Designing a minibinder against a Pseudomonas DUF2513 protein

The target is a DUF2513 domain-containing protein from Pseudomonas, and this sequence may represent just one domain of it: MKLDKDLVREILLVVEASEEDPRASISLVVEGKTPMVISYHVMLLHEAGLLVGQSHNHLGPGGFIWEPKHLTYRGHEFLDTVRDGEVWRRTKAGAEKAGVAGLGVLLELGKAYGKEVLKEKLGIELS

Its binding site spans helices, loops and strand residues, mixing glutamates with hydrophobic side chains. All structures and binding effects described here are computed, and none is measured.

We start from a helical minibinder of 73 residues: SPLPPAEFARSVAVLRRTVRVFARTKGVSPPEGVDRLRPTMIAHLQYRDRLTLAQARAVVDEAYRAVEREAAQ

A model of the two together, with the target as the first chain:
């Protein structure tokens, strides 16, 4: 299953928008996405340390259910970086130019373009 | 067959929360949110909770009625 970059960002936004107990699993639904695709991305984001997720292997056909709980510190930092539409556009374009489909490089590109856009907007040098 | 009342009420409550977050994120009313999410919510309930199509439709229909009542207040 290929990584859906826009879904990565959408999941983080939805988890951030939750006002429920952060210890509770979120029943995550994204318009037009199957539960299996959602669970796959939640599993990867948990593995990458951007959110705390939980496997519910006793639910669903074949036992593949992953639900997010809350964003981690790193998850908040990444989301704040790529929340900006220009940063996100450059991040996706950079990943495609480099021929990169992996989440790890996507995160590194987000950091790099985030710094670049911030320097442009503020006219300052960031270390 | 129908869901036990407590399970039905719990499923409806979960969907209402999901719809509230969706509606806030997309800038639409909760009733419009249920209308847009209906096929996705049905598929979600069948996959996650192993509901029959009839059971999933009943939960989604009640979630819609609940958000309509709330919006009318």
């Amino acid at each position: 299953m290929k990584l859906d970059k826009d879904l990565v960002r959408e999941i983080l936004l939805v988890v951030e928008a939750s006002e429920e107990d952060p210890r509770a699993s979120i029943s995550l639904v994204v318009e037009g996405k199957t539960p299996m695709v959602i669970s796959y991305h939640v599993m990867l984001l948990h593995e990458a340390g951007l959110l705390v997720g939980q496997s519910h292997n006793h639910l669903g056909p074949g036992g593949f259910i992953w639900e997010p709980k809350h964003l981690t510190y790193r998850g908040h930092e990444f989301l704040d970086t790529v929340r900006d539409g220009e940063v996100w556009r450059r991040t996706k374009a950079g990943a495609e130019k480099a021929g990169v489909a992996g989440l790890g490089v996507l995160l590194e590109l987000g950091k790099a373009y985030g710094k670049e856009v911030l320097k442009e907007k503020l006219g300052i040098e960031l270390s | 067959s129908p869901l036990p009342p407590a399970e039905f009420a719990r499923s409806v409550a979960v969907l209402r929360r999901t719809v509230r977050v969706f509606a806030r994120t997309k800038g639409v009313s909760p009733p419009e949110g249920v209308d847009r999410l209906r096929p996705t919510m049905i598929a979600h309930l069948q996959y996650r909770d192993r509901l029959t199509l009839a059971q999933a439709r009943a939960v989604v229909d009640e979630a819609y009625r609940a958000v309509e009542r709330e919006a009318a207040q």

The binder's first helix lies against target residues including E10, V14, E20 and V29. Its second helix runs from the target's V29 and E31 toward P35, I65 and E67. Each candidate is made from the running best and compared with it.

What happens with R17Y, which replaces a first-helix arginine resting against the target's E20? The substitution is predicted to weaken binding, so we keep the starting design. The tyrosine touches the target's S18 and E20 and hydrogen-bonds to S18 and the backbone of E19, while binder Y47 loses contact with target I65. The new hydrogen bonds may not repay the loss of a positive charge beside glutamates.

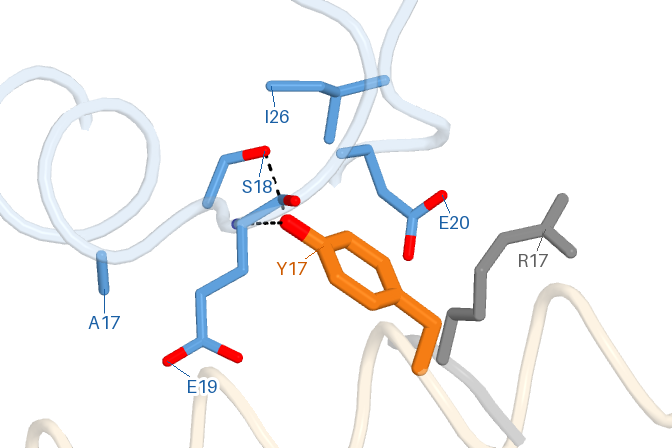
R17Y is shown with the old side chain in gray, the new one in orange, and target residues A17, S18, E19, E20 and I26 in blue. Here and below, any dashes link polar atoms that lie close in one sampled model; the text goes by what most predictions agree on, which may be fewer bonds.

How about R17K/M41L, which puts lysine beside the target's E20 and replaces a second-helix methionine that has no lasting target contact? Predicted binding is improved, and this becomes the running best. K17 still lies against E20, and L41 reaches the target's V29. Keeping the charge while adding a hydrophobic contact could explain the gain, though this candidate cannot separate the two substitutions.

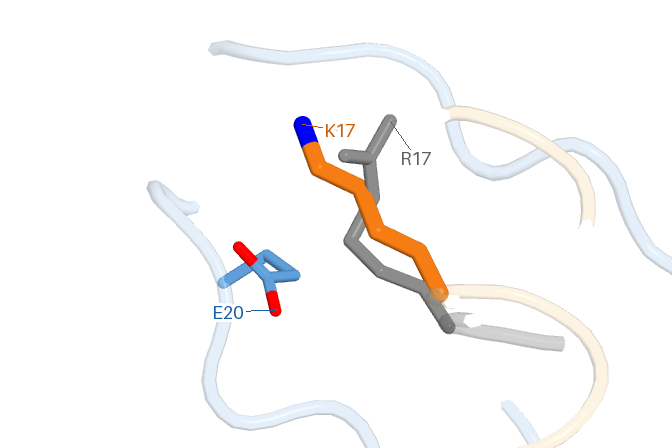
R17K is shown beside the target's E20.

In the second helix, R36 forms a salt bridge with the target's E31, so what does R36K do? It is predicted to destabilize the complex, and arginine stays. Lysine touches E31 and keeps the bridge, but neighboring contacts shift: binder L37 leaves E31, and binder T40 trades its hydrogen bond to the target's G32 backbone for contact with V29. Arginine's longer reach may allow the bridge without disturbing its neighbors.

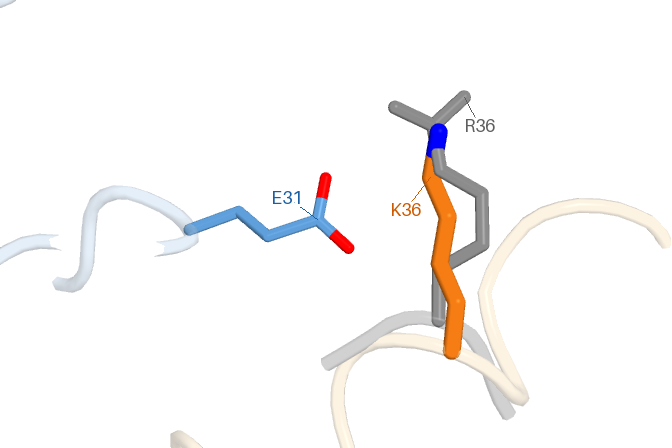
R36K appears with the target's E31.

What should we expect from K26R/R50V? In the first helix, K26 pairs with the target's E10, while the loop residue R50 only grazes the target's P61 and G62. Predicted binding is reduced, and neither substitution is kept. R26 preserves the salt bridge, V50 meets the target's G60, and binder T25 and T40 gain contact with target V14 and V29, respectively. These contacts do not explain the decline.

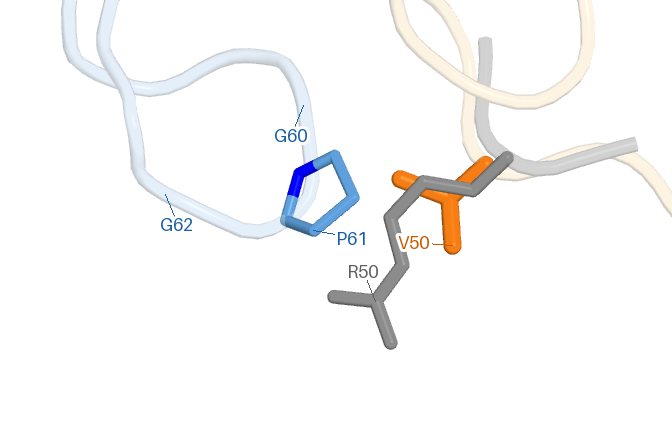
R50V is drawn with target residues G60, P61 and G62.

T18, in the first helix, touches the target's V29 and hydrogen-bonds to its S27 backbone. How does T18I fare? It is predicted to strengthen binding and joins the running best. Isoleucine gives up that hydrogen bond and nestles against S27 and V29. Binder F22 now meets target E31 and binder T40 meets V29, although binder L41 leaves V29 and binder H44 loses its hydrogen bond to S27. A branched hydrophobic side chain apparently suits this spot well enough to outweigh the lost polar contacts.

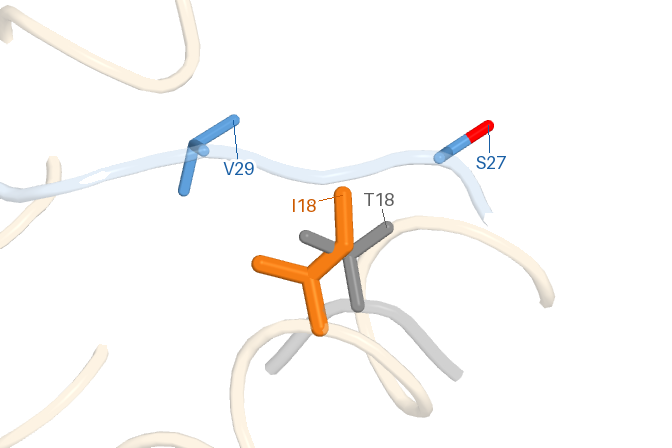
T18I is shown with the target's S27 and V29.

Farther along that helix, T25 just brushes the target's A17. What follows from T25R? The substitution is predicted to stabilize the complex and is carried forward. Arginine lies along the target's L13, V14 and A17 and forms a salt bridge with E10, while binder A43 gains contact with target P35. The whole side chain probably contributes, its hydrocarbon stretch covering hydrophobic surface and its tip reaching the acid.

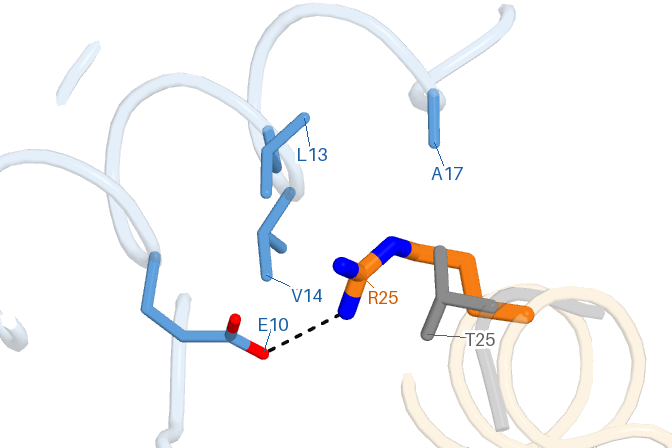
T25R appears among target residues E10, L13, V14 and A17.

What if I18Y puts an aromatic ring where isoleucine meets the target's S27 and V29? Predicted binding is greatly reduced, so isoleucine remains. Tyrosine touches the target's V14, L28 and V29 and hydrogen-bonds to the V29 backbone. Some contacts appear elsewhere too, but binder R25, L37 and A43 lose their respective contacts with target V14, V29 and P35. The ring may be too bulky, making its own contacts at its neighbors' expense.

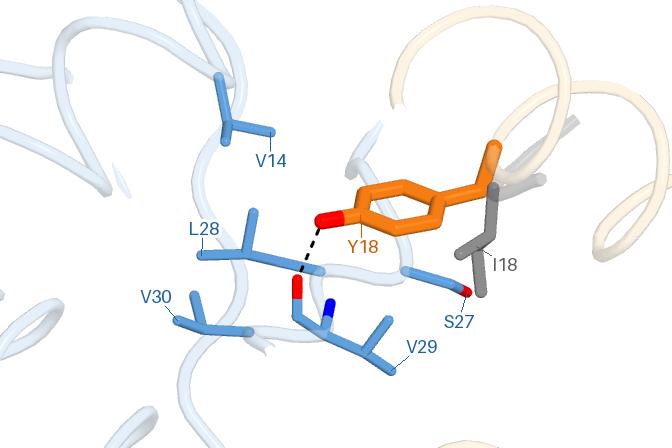
I18Y is drawn with target residues V14, S27, L28, V29 and V30.

L53 sits in the binder's third helix and makes no consistent contact with the target. What does L53D do? Predicted binding is essentially unchanged, and the running best stands. Aspartate does not engage the target either, which probably explains why so different a side chain matters so little.

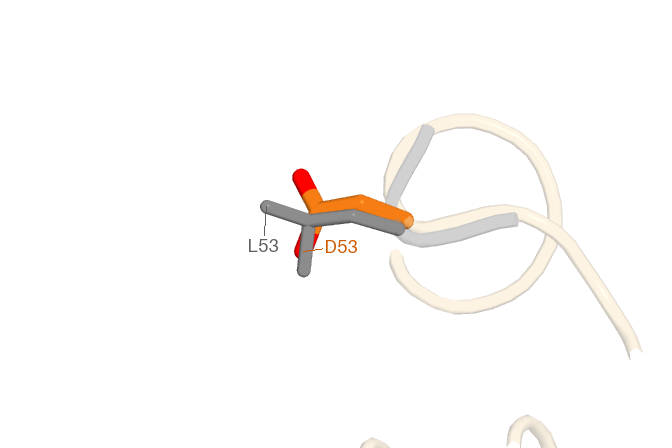
L53D is shown with no target residue near enough to draw.

What about R24W/Y47F? In the first helix, R24 forms a salt bridge with the target's E19 and a hydrogen bond to its A17 backbone. In the second, Y47 lies against the target's P35, M36, F64 and I65 and hydrogen-bonds to the F64 backbone. The pair is predicted to weaken binding greatly and is dropped. Tryptophan only skims A17, phenylalanine retains just P35, and binder A43 loses its own contact with P35. Losing arginine's charged tip or tyrosine's anchoring hydroxyl could each be costly, and we cannot divide the blame.

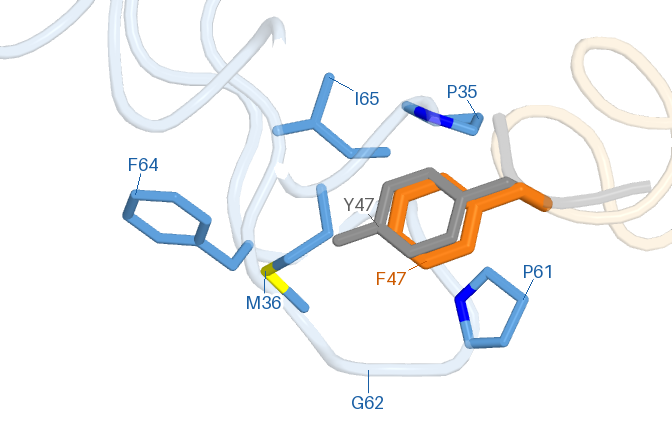
Y47F appears with target residues P35, M36, P61, G62, F64 and I65.

R48, in the second helix, rests against the target's strand residues I65 and E67, forming a salt bridge with the latter. How does the complex respond to R48A? The substitution is predicted to destabilize it severely, so arginine is retained. Alanine scarcely reaches I65 and cannot pair with E67. Among other shifts, binder Y47 leaves I65 and meets the target's G62. The long, charged side chain seems to secure this end of the interface.

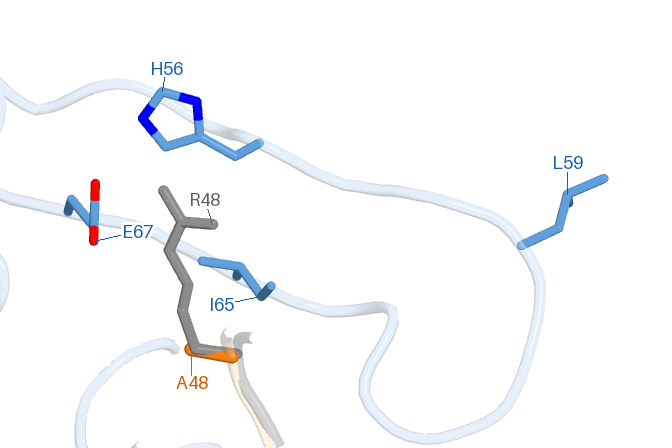
R48A is shown with the target's H56, L59, I65 and E67.

What comes of R20N, at a first-helix arginine with no persistent target contact? Predicted binding stays about the same, and the substitution is not adopted. Asparagine likewise finds no partner. Binder R24 loses its salt bridge to target E19, which suggests that this particular bridge contributes little.

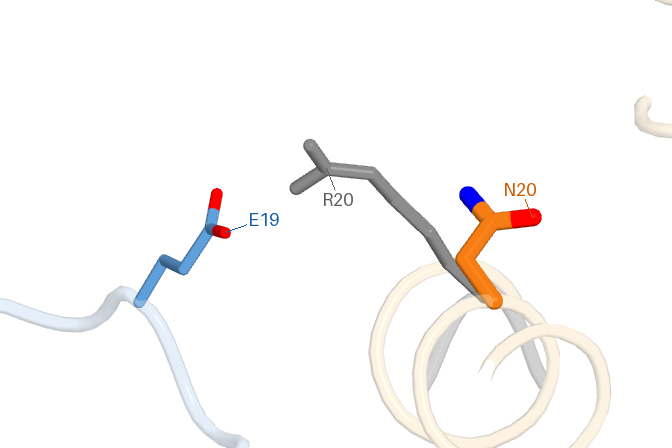
R20N is drawn with the target's E19.

Where does R36N/R50V lead, given that R36 pairs with the target's E31 and R50 now lightly brushes its L59 and P61? Predicted binding is sharply reduced, and both arginines stay. Asparagine loses the salt bridge and hardly reaches E31, while valine meets the target's G60. Binder L41 regains target V29, but binder L37, A43 and Y47 each lose contact with part of the site. The missing bridge is a plausible cause, though R50V has not been tried alone and may share responsibility.

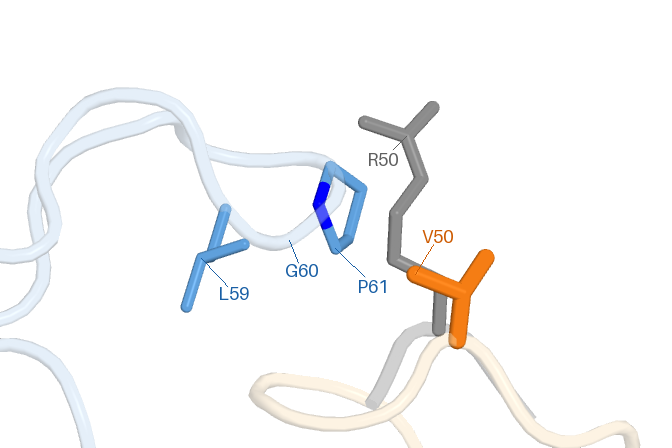
R50V appears with target residues L59, G60 and P61.

A43, in the second helix, touches the target's P35. What is the effect of A43E? It leaves predicted binding roughly unchanged, so we keep alanine. Glutamate contacts the target's T34 and P35 without forming a salt bridge, and binder Y47 loses target M36. The position appears to have room for a larger side chain, with gains and losses perhaps canceling.

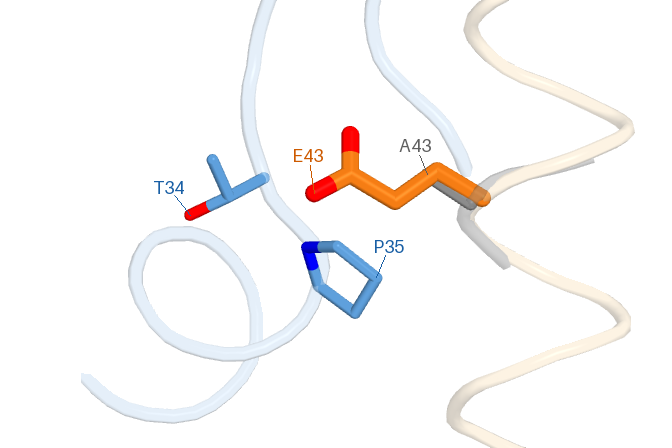
A43E is shown beside the target's T34 and P35.

K17 now lies against the target's E20 and forms a salt bridge with it. What happens when K17R restores the original residue? Predicted binding is about the same, and lysine stays. Arginine also bridges to E20, so either positive side chain seems to serve. This hints that M41L drove the earlier gain, although the surrounding design has changed since then.

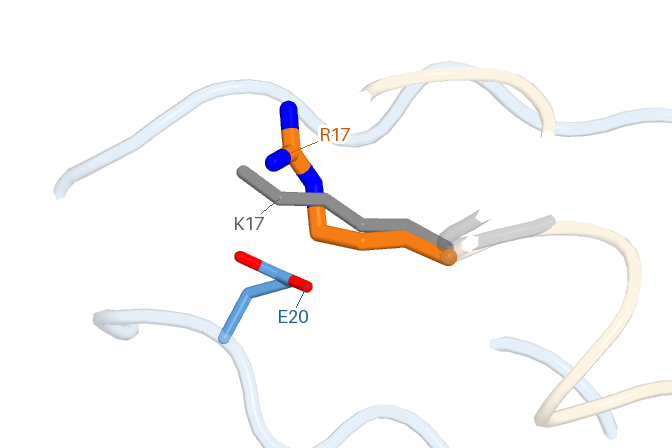
K17R is drawn with the target's E20.

What does L37V do to a second-helix position that touches the target's V29 and E31? It is predicted to weaken binding substantially, and leucine is kept. Valine holds on to E31 but loses V29. Although binder L41 picks up V29, binder F22 leaves E31, binder R25 leaves target A17, and binder T40 loses its hydrogen bond to target G32. Hydrophobic character alone seems insufficient here, and leucine's extra reach may help seat both helices.

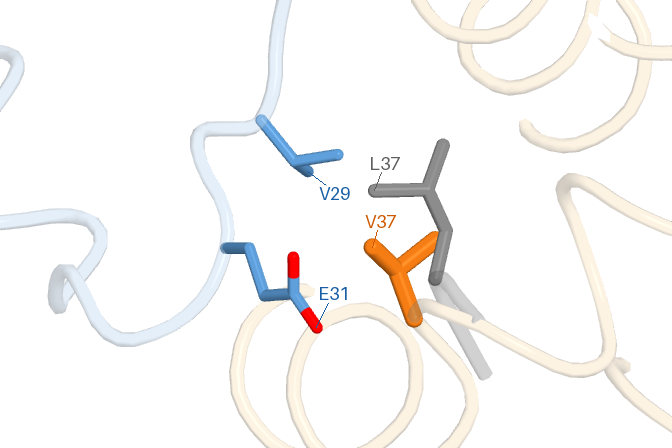
L37V appears with the target's V29 and E31.

How does K17E/F22A fare, replacing the first-helix lysine paired with the target's E20 and the phenylalanine resting against its E31? Predicted binding is greatly reduced, and the candidate is set aside. The binder cannot be placed reliably on the target, so we have no new contacts to read. Repulsion from E20 and loss of the aromatic ring's packing are both plausible causes, and neither is isolated.

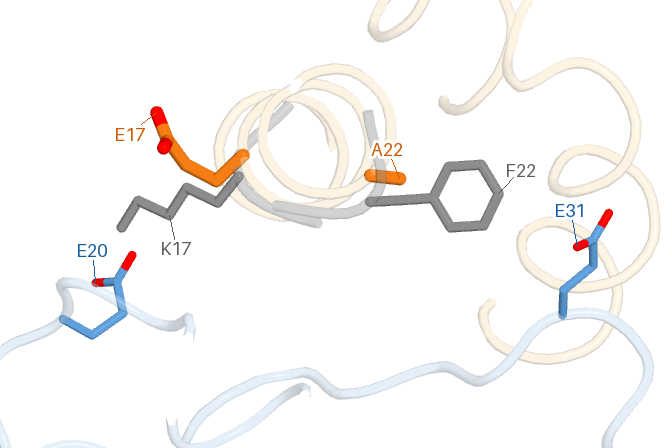
K17E/F22A is laid onto the earlier design's pose, with target residues E20 and E31.

The overall best design carries R17K/T18I/T25R/M41L. It is predicted to bind far more strongly than the starting design, with a confidently modelled interface. Its sequence is: SPLPPAEFARSVAVLRKIVRVFARRKGVSPPEGVDRLRPTLIAHLQYRDRLTLAQARAVVDEAYRAVEREAAQ

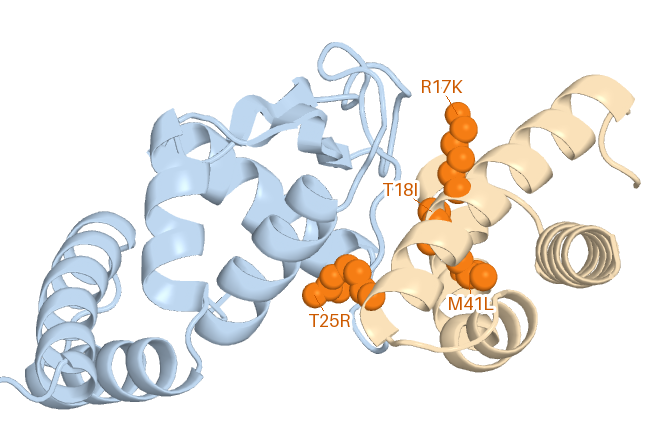
The whole final complex is shown with the target in pale blue, the binder in pale orange, and the side chains that differ from the start as orange spheres.

So what does this target want from a binder? The predictions favor positive side chains that reach its glutamates: binder R25 at target E10, R36 at E31, R48 at E67, and lysine or arginine at binder position 17 beside E20. Shape appears to count along with charge, since lysine falls short of arginine at position 36, and R25 also covers the target's L13, V14 and A17.

Around the target's V29, the predictions favor fitted aliphatic side chains, with isoleucine at binder position 18 and leucine at 37, and less certainly leucine at 41. They also support keeping binder Y47, which spans the target's P35, M36, F64 and I65, along with binder F22 and R24, though the evidence for these three comes from paired substitutions. Binder positions 20, 43 and 53 tolerate the substitutions tried without benefiting. The predictions argue against tyrosine at binder position 17 or 18, against shortening L37 or R48, and, more tentatively, against an acid facing the target's E20. They favor a new contact when it fits with the rest of the interface.